Client: My target is glutathione S-transferase: MHTLFYSPAACSLAPHIVLEEIGKPFGLELVRAGVDTVKPDWFARNPKGRVPALTGVPGSIGGGPDLLTECNAIMIYLARTNPEVGLVPADPAREARMIEWMNWLAASFHAAAYASVRRPGRFLDDPALHPQLQEKGMRTVKEHCALIDRILADGRDWAVPGGYTLADPYLFTFYVFLYRFEGFDRSPYPAWTAHAAKVLERPAVRRALAQEGIAMDLPA

My starting nanobody is: QVQLQESGGGLVQAGGSLRLSCTTSGFTPGDNVKSWFRQAPGEEREFVGAIGFLNIVLDYADSVKGRFTISRDNAKNTFYLQMNSLKTEDTAVYYCAKSTDDNENVGESYFGYWGQGTQVTVSS

Backbone model:
């Protein structure tokens, strides 16, 4: 049985949804980002000091023994060990498009754009420089939001046309991230909002949100 | 230009209930933790409770657990403190606060934006 270390509405929400889509028993352990993740006992378990992390996967390269880290690695592992759920496309071209989404979201959106707004200290030590970085970062976040919306607006059923894949709960998780920006106007992104609403209708998604204590209203 | 404004304070009998409101305005990237603090005369300001975005409760002070509930309504840019089973020792000026960063920590030093305070007086 795997245990997922998570923080509510952090990027760990994506693998949490994947665990619910699989529907097998799993454990959840709260490791609150910014509070618990900076303590010595968490670093002793995961030297990267982050969530998500998944227990029971041998061959660690930077977490504690048998600890798998990195959101996309966790999701791919879970999908590959439960292929009957169908979260990774069998077609190589569709799988490549899924991975393209996942890499773009992890590297460009999350680690670069979003982090420059939310975690400016990761980039610049001097707090006096943080407002300039955050201003640029917010413009980049909005550029990503606009591109995501434009891609989703072409009549496709899911992020990768032809079926629900790992890209969809990950995109939904990034839509949830927008709620962290108090007063952020989501009205320019109706296709992404519609995608998020469709993902939200899934029972597995609703269970994951409930387990994290998340109450989410989509824009009118 | 973040501004916070408390309302709902007043005089209430012990055992009674009161709901405080804090309306927020202005936008700052990365700020999502809202909190209530209180200060009785001659005492240091004390943490009451904190809530993250999407109504994720982060913590309550032990002295108020089970009696006070923090919540938020993002559509109204408002968060609340519902105070039930009030005691005379709950008498204080109550302050709402908003974090300056996204650490989800509840220590007073993590909150850079504060309201003016609202008086709550619990009579026996």
């Amino acid at each position: 049985m795997h245990t997922l270390f998570y923080s509510p509405a952090a990027c760990s929400l994506a693998p949490h949804i994947v665990l619910e889509e699989i529907g097998k028993p799993f454990g959840l352990e709260l490791v609150r980002a910014g509070v618990d993740t900076v303590k010595p006992d968490w670093f002793a378990r995961n030297p990267k000091g982050r969530v998500p992390a998944l227990t029971g996967v041998p061959g660690s390269i930077g977490g504690g023994p048998d600890l798998l880290t990195e959101c996309n690695a966790i999701m791919i592992y879970l999908a590959r060990t439960n292929p009957e759920v169908g979260l990774v496309p069998a077609d190589p071209a569709r799988e490549a498009r899924m991975i393209e989404w996942m890499n773009w979201l992890a590297a460009s959106f999350h680690a670069a754009a979003y982090a420059s707004v939310r975690r400016p200290g990761r980039f610049l030590d001097d707090p006096a420089l943080h407002p300039q970085l955050q201003e640029k970062g917010m413009r980049t976040v909005k550029e990503h939001c606009a591109l995501i919306d434009r891609i989703l607006a072409d009549g496709r059923d899911w992020a990768v046309p032809g079926g629900y894949t790992l890209a969809d709960p990950y995109l939904f998780t990034f839509y949830v991230f927008l709620y962290r920006f108090e007063g952020f106007d989501r009205s320019p992104y109706p296709a992404w909002t519609a995608h998020a609403a469709k993902v939200l209708e899934r029972p597995a998604v609703r269970r994951a949100l409930a387990q994290e204590g998340i109450a989410m209203d989509l824009p009118a | 230009q973040v501004q916070l404004q408390e309302s709902g304070g007043g005089l209430v009998q012990a055992g009674g209930s009161l709901r405080l409101s804090c309306t927020t305005s202005g936008f700052t990237p990365g700020d999502n933790v809202k909190s209530w603090f209180r200060q009785a005369p001659g005492e240091e300001r004390e943490f009451v409770g904190a809530i993250g975005f999407l109504n994720i409760v982060l913590d309550y002070a032990d002295s108020v657990k089970g009696r006070f509930t923090i919540s938020r309504d993002n559509a109204k840019n408002t968060f609340y403190l519902q105070m039930n089973s009030l005691k005379t020792e709950d008498t204080a000026v109550y302050y709402c606060a908003k974090s300056t960063d996204d650490n989800e920590n509840v220590g007073e030093s993590y909150f850079g934006y504060w309201g003016q305070g609202t008086q709550v007086t619990v009579s026996s």

What does the site look like?

Consultant: Every structure and outcome here is computed rather than measured. Numbering is sequential along each chain, with no antibody scheme. The binder's CDR2 meets a largely nonpolar target patch around Pro8, Ala9, Tyr179 and Ile214. CDR1 reaches target Val117, Met138 and Glu182, while CDR3 faces target Arg118, Arg119 and Arg180.

Client: I only have budget for variants predicted to improve binding. Does p.Ile56Leu + p.Asn105Leu qualify?

Consultant: It doesn't; predicted binding goes down. Binder Ile56 in CDR2 rests against target Pro8 and Ile214, and Asn105 in CDR3 grazes target Val35. The variant has no reliable placement, so neither swap can be singled out.

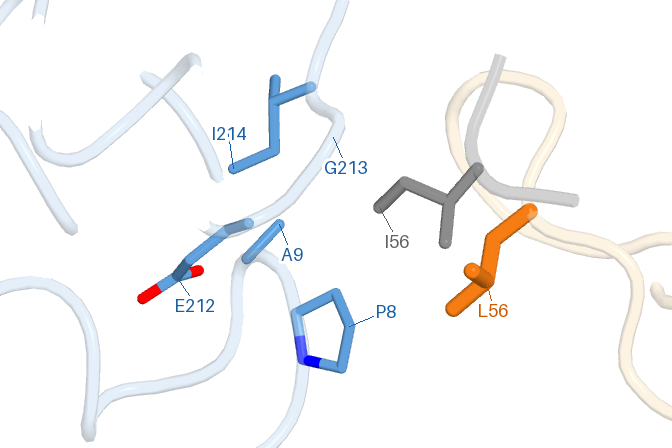
The p.Ile56Leu swap, old side chain gray and new orange, with target Pro8, Ala9 and Ile214 in blue. The close-ups each come from a single predicted structure, whose polar contacts are dashed; the text follows the consensus of the predictions, so the two can differ.

Client: True or false: p.Pro29Phe + p.Asp102Gln would outperform the running best.

Consultant: True, it is predicted to, and both swaps carry forward. In CDR1, Pro29 contacts only target Val117, whereas the larger Phe29 also reaches Gln134, Glu135 and Met138. In CDR3, Gln102 keeps a backbone hydrogen bond to target Arg119, adds one to Arg118 and touches Pro120. Binder Asp31 gains a salt bridge to Arg118. Burying the ring plausibly helps, but the swaps share the result.

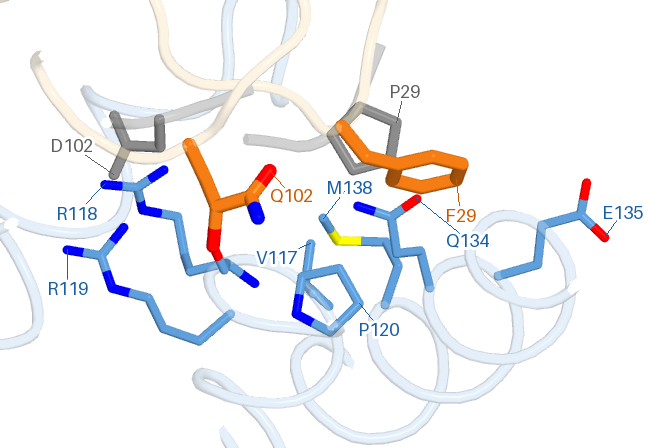
The p.Pro29Phe + p.Asp102Gln swaps with target Val117, Arg118, Arg119 and Met138.

Client: How should p.Phe29Val + p.Phe53Trp rank against the running best?

Consultant: Below it in predicted binding. Valine shortens the reach of position 29, while tryptophan enlarges the CDR2 ring lying against target Ala9, Tyr179 and Arg180. Either could hurt, and no dependable structure settles which.

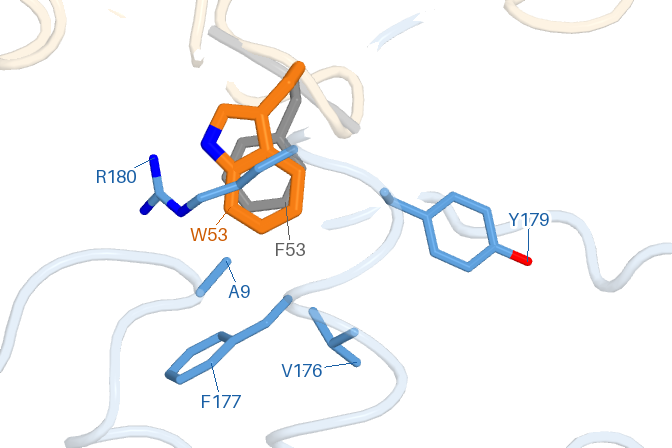
The p.Phe53Trp swap with target Ala9, Tyr179 and Arg180.

Client: Does p.Asp31Asn do anything to binding at all?

Consultant: Yes, it strengthens predicted binding and is kept. This CDR1 residue gives up salt bridges to target Arg118 and Arg180 for glancing contact. However, binder Asn103 gains a hydrogen bond to target Gly34's backbone, and binder Glu104 pairs with target Arg32, so the benefit may come through CDR3 settling differently.

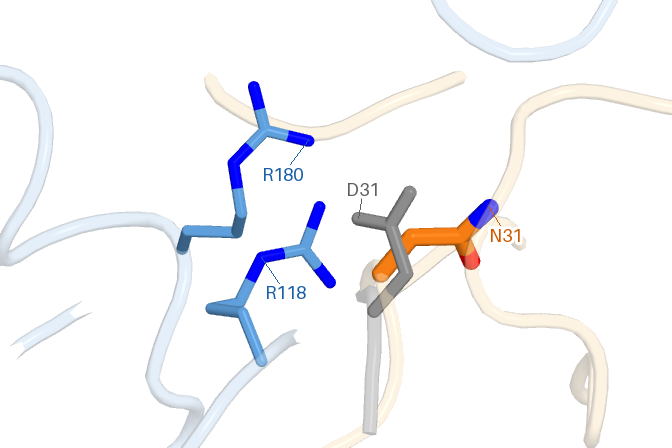
The p.Asp31Asn swap with target Arg118 and Arg180.

Client: Does p.Gln102Asp + p.Val106Thr qualify for my budget?

Consultant: No, expected binding falls. Position 102 loses its backbone hydrogen bonds to target Arg118 and Arg119, and binder Asn103 loses its bonds to target Gly34 and Arg119. Position 106, also in CDR3, makes no lasting contact either way.

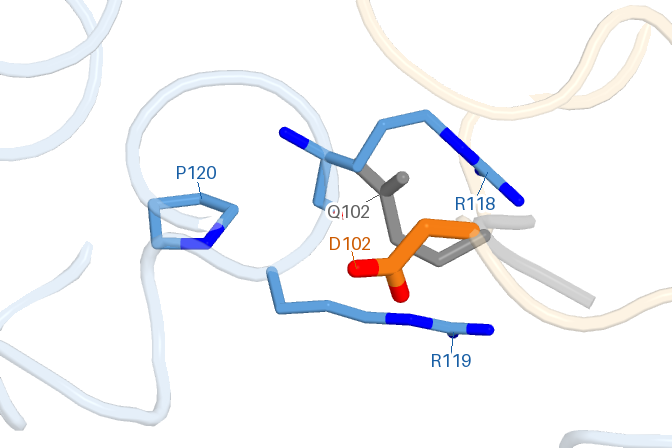
The p.Gln102Asp swap with target Arg118, Arg119 and Pro120.

Client: True or false: p.Phe53Val + p.Glu104Leu would beat the running best.

Consultant: False, it is predicted to underperform badly. The swaps remove the ring beside target Tyr179 and the CDR3 charge that pairs with target Arg32. With no trustworthy placement, this variant alone cannot separate those losses.

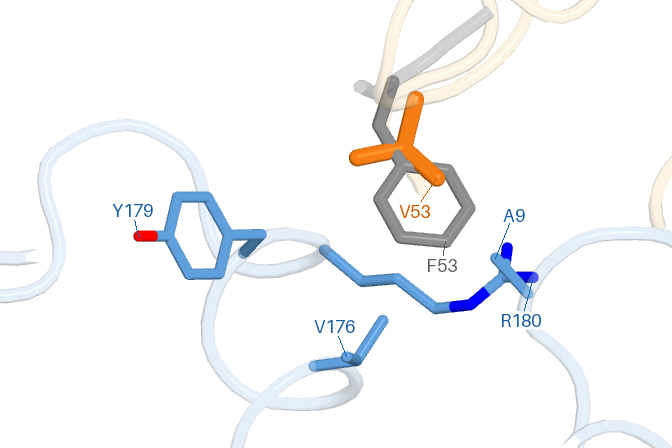
The p.Phe53Val swap with target Ala9, Tyr179 and Arg180.

Client: Where does p.Gly30Asp + p.Phe53Met rank?

Consultant: Far below the running best in modelled binding. Gly30 in CDR1 skims target Arg118 and Arg180. Aspartate might suit their charge but restricts the backbone, and methionine lacks Phe53's flat face. These remain possible causes, since the new arrangement is uncertain.

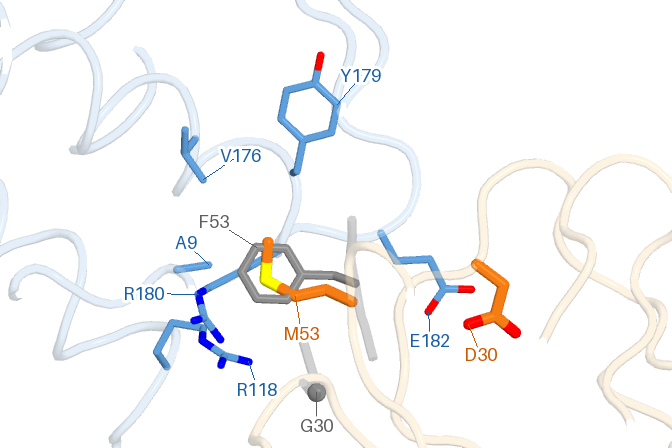
The p.Gly30Asp + p.Phe53Met swaps with target Arg118, Tyr179 and Arg180.

Client: Does p.Gln102Asp alone do anything?

Consultant: Yes, it weakens predicted binding. Asp102 still lies against target Arg118 and Arg119, but without the backbone hydrogen bonds. Binder Asn103's hydrogen bonds and Glu104's salt bridge also disappear. In this background, complementary charge apparently cannot offset a disturbed loop.

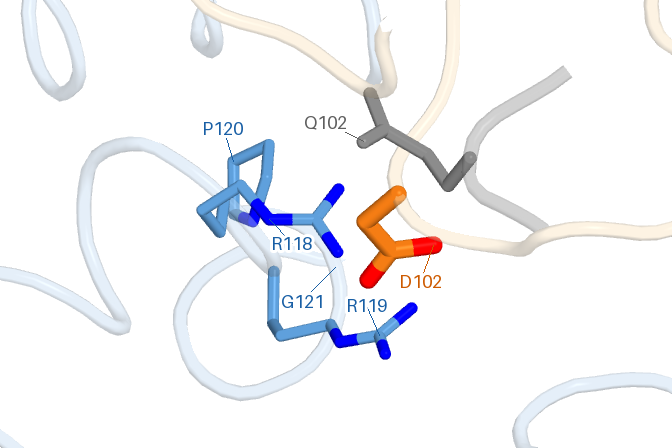
The p.Gln102Asp swap with target Arg118 through Gly121.

Client: Is p.Glu104Leu alone worth my budget?

Consultant: No, predicted binding is flat. The salt bridge to target Arg32 gives way to faint contact with Arg32 and Val35, so it seems dispensable. That points to p.Phe53Val as the main liability in the earlier pair.

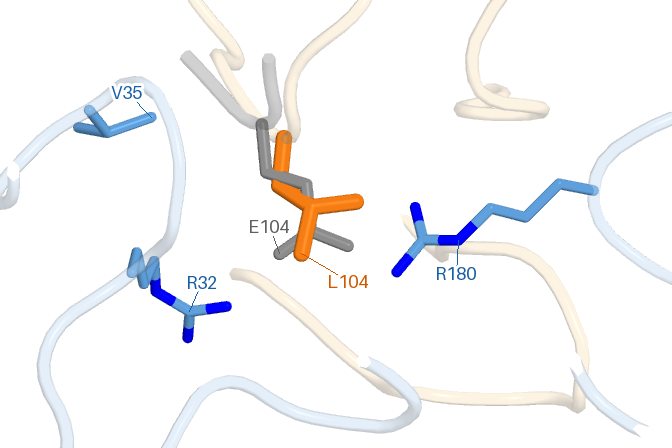
The p.Glu104Leu swap with target Arg32, Val35 and Arg180.

Client: True or false: p.Leu54Val would outperform the running best.

Consultant: False, the two are predicted to roughly tie, and Leu54 stays. Both CDR2 residues nestle against target Tyr179 and Ile214 and bond backbone to backbone with Ala215, which may explain the tolerance. Added contacts from binder Phe27 and Asn32 bring no clear advantage.

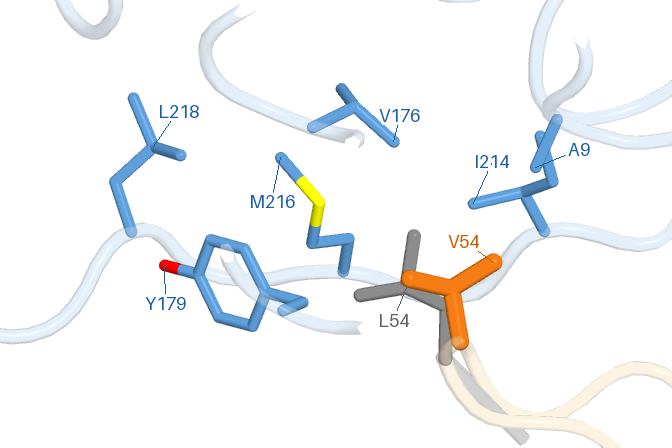
The p.Leu54Val swap with target Tyr179, Ile214 and Met216.

Client: How should p.Asn103Leu + p.Glu104Gln be ranked?

Consultant: Far below the running best, by prediction. Leucine's side chain cannot hydrogen-bond where Asn103 meets target Gly34 and Arg119, and glutamine cannot form the salt bridge to Arg32. Since losing that bridge is tolerated with Leu104, I suspect position 103, though no credible structure or single swap confirms it.

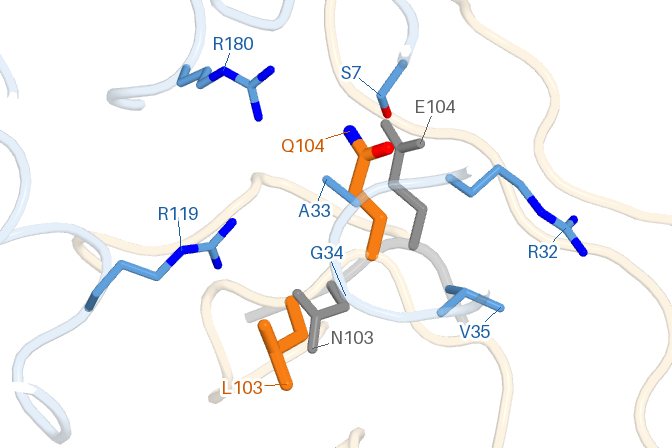
The p.Asn103Leu + p.Glu104Gln swaps with target Arg32, Gly34 and Arg119.

Client: Does p.Asn32Pro + p.Gln102Asp change anything?

Consultant: Yes, computed binding weakens. Proline loosens CDR1 position 32's contact with target Glu182. Asp102 trades its backbone hydrogen bonds for a salt bridge to target Arg119, while binder Asn103 and Glu104 again lose their polar links.

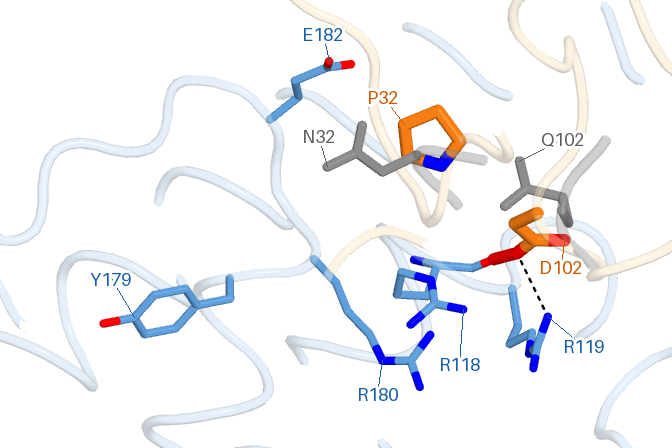
The p.Asn32Pro + p.Gln102Asp swaps with target Arg118, Arg119 and Glu182.

Client: Does p.Phe53Asn + p.Leu54Tyr qualify for funding?

Consultant: It doesn't; predicted binding drops sharply. Both original residues lean on target Tyr179. A small polar group at 53 may leave that patch uncovered, and tyrosine at 54 may crowd it, but the variant cannot be placed reliably.

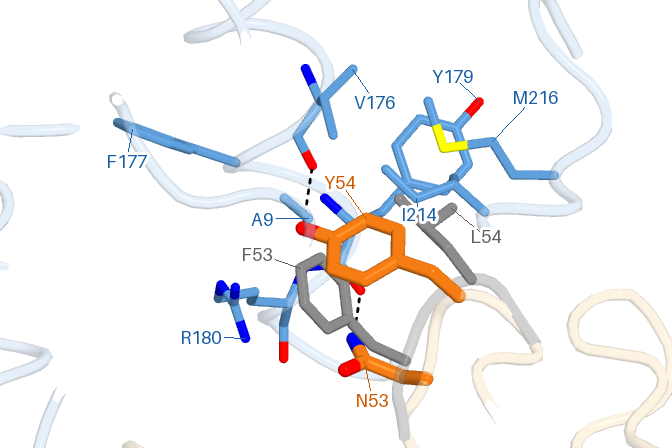
The p.Phe53Asn + p.Leu54Tyr swaps with target Ala9, Tyr179 and Ile214.

Client: True or false: p.Gly52Leu + p.Gln102Asp would beat the running best.

Consultant: True, according to the prediction, and both carry forward. Asp102 now forms salt bridges with target Arg118 and Arg119 and retains the backbone bond to Arg119, although binder Asn103 loses its hydrogen bonds and Phe27 leaves target Glu182. Position 52 in CDR2 has no steady contact before or after. Because Asp102 alone does worse, Leu52 seems to make the difference, perhaps by shaping the loops.

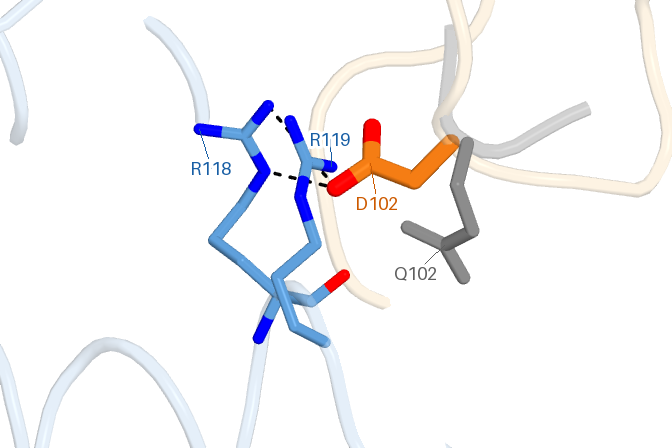
The p.Gln102Asp swap with target Arg118 and Arg119.

Client: Where does p.Asn105Val rank?

Consultant: Below the running best in expected binding. Both side chains sit against target Val35, so the contacts don't explain the drop.

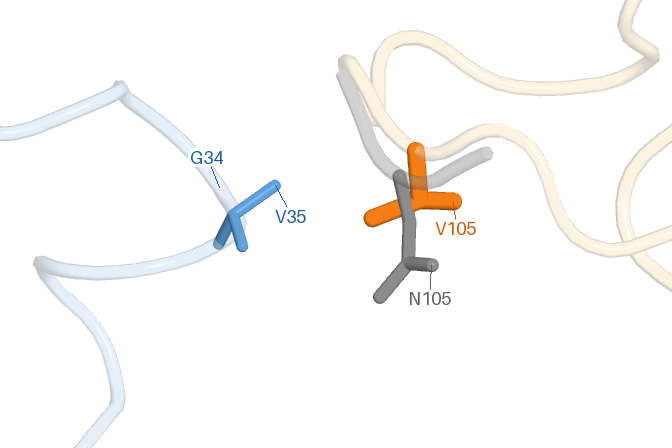
The p.Asn105Val swap with target Gly34 and Val35.

Client: Does p.Thr100Lys + p.Glu104Leu affect binding at all?

Consultant: Yes, it strengthens predicted binding, and both are kept. Leu104 gives up salt bridges to target Arg32 and Arg180, lies along Arg32 and Ala33, and bonds backbone to backbone with Ala33. Position 100 in CDR3 has no stable contact either way. Leu104 is neutral alone in an earlier background, so neither swap earns sole credit.

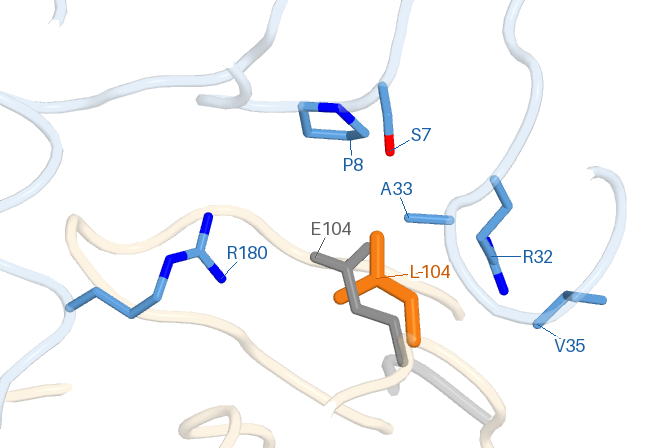
The p.Glu104Leu swap with target Arg32, Ala33 and Arg180.

Client: Which design is best overall?

Consultant: The one carrying p.Pro29Phe + p.Asp31Asn + p.Gly52Leu + p.Thr100Lys + p.Glu104Leu, with the original Asp102 restored. Its predicted binding is far better than the starting design's, with moderate confidence in the interface. Its sequence is: QVQLQESGGGLVQAGGSLRLSCTTSGFTFGNNVKSWFRQAPGEEREFVGAILFLNIVLDYADSVKGRFTISRDNAKNTFYLQMNSLKTEDTAVYYCAKSKDDNLNVGESYFGYWGQGTQVTVSS

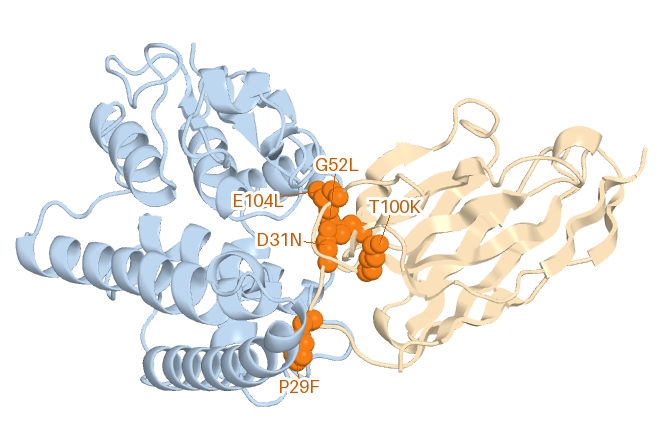
The whole final complex, target pale blue and binder pale orange, with side chains that differ from the start as orange spheres.

Client: What does this target want from a binder?

Consultant: The predictions favor nonpolar contacts flanked by specific charge pairs. Binder Phe53, Leu54 and Ile56 cover the target patch around Pro8, Tyr179 and Ile214, with valine tolerated at 54, while aromatic Phe29 spans target Val117 and Met138. Binder Thr24, Lys34 and Lys98 engage target Glu182, though no swap tests them.

They also favor neutral Asn31 over aspartate, and Leu104 in the company of Lys100. Facing target Arg118 and Arg119, glutamine at 102 beats aspartate with Gly52, but Asp102 with Leu52 does better still.

They argue against replacing Phe53 or putting valine at 105 and, less certainly, against leucine at 103. Avoid adding acids merely because target arginines are near: their value appears to depend on how the whole loop sits.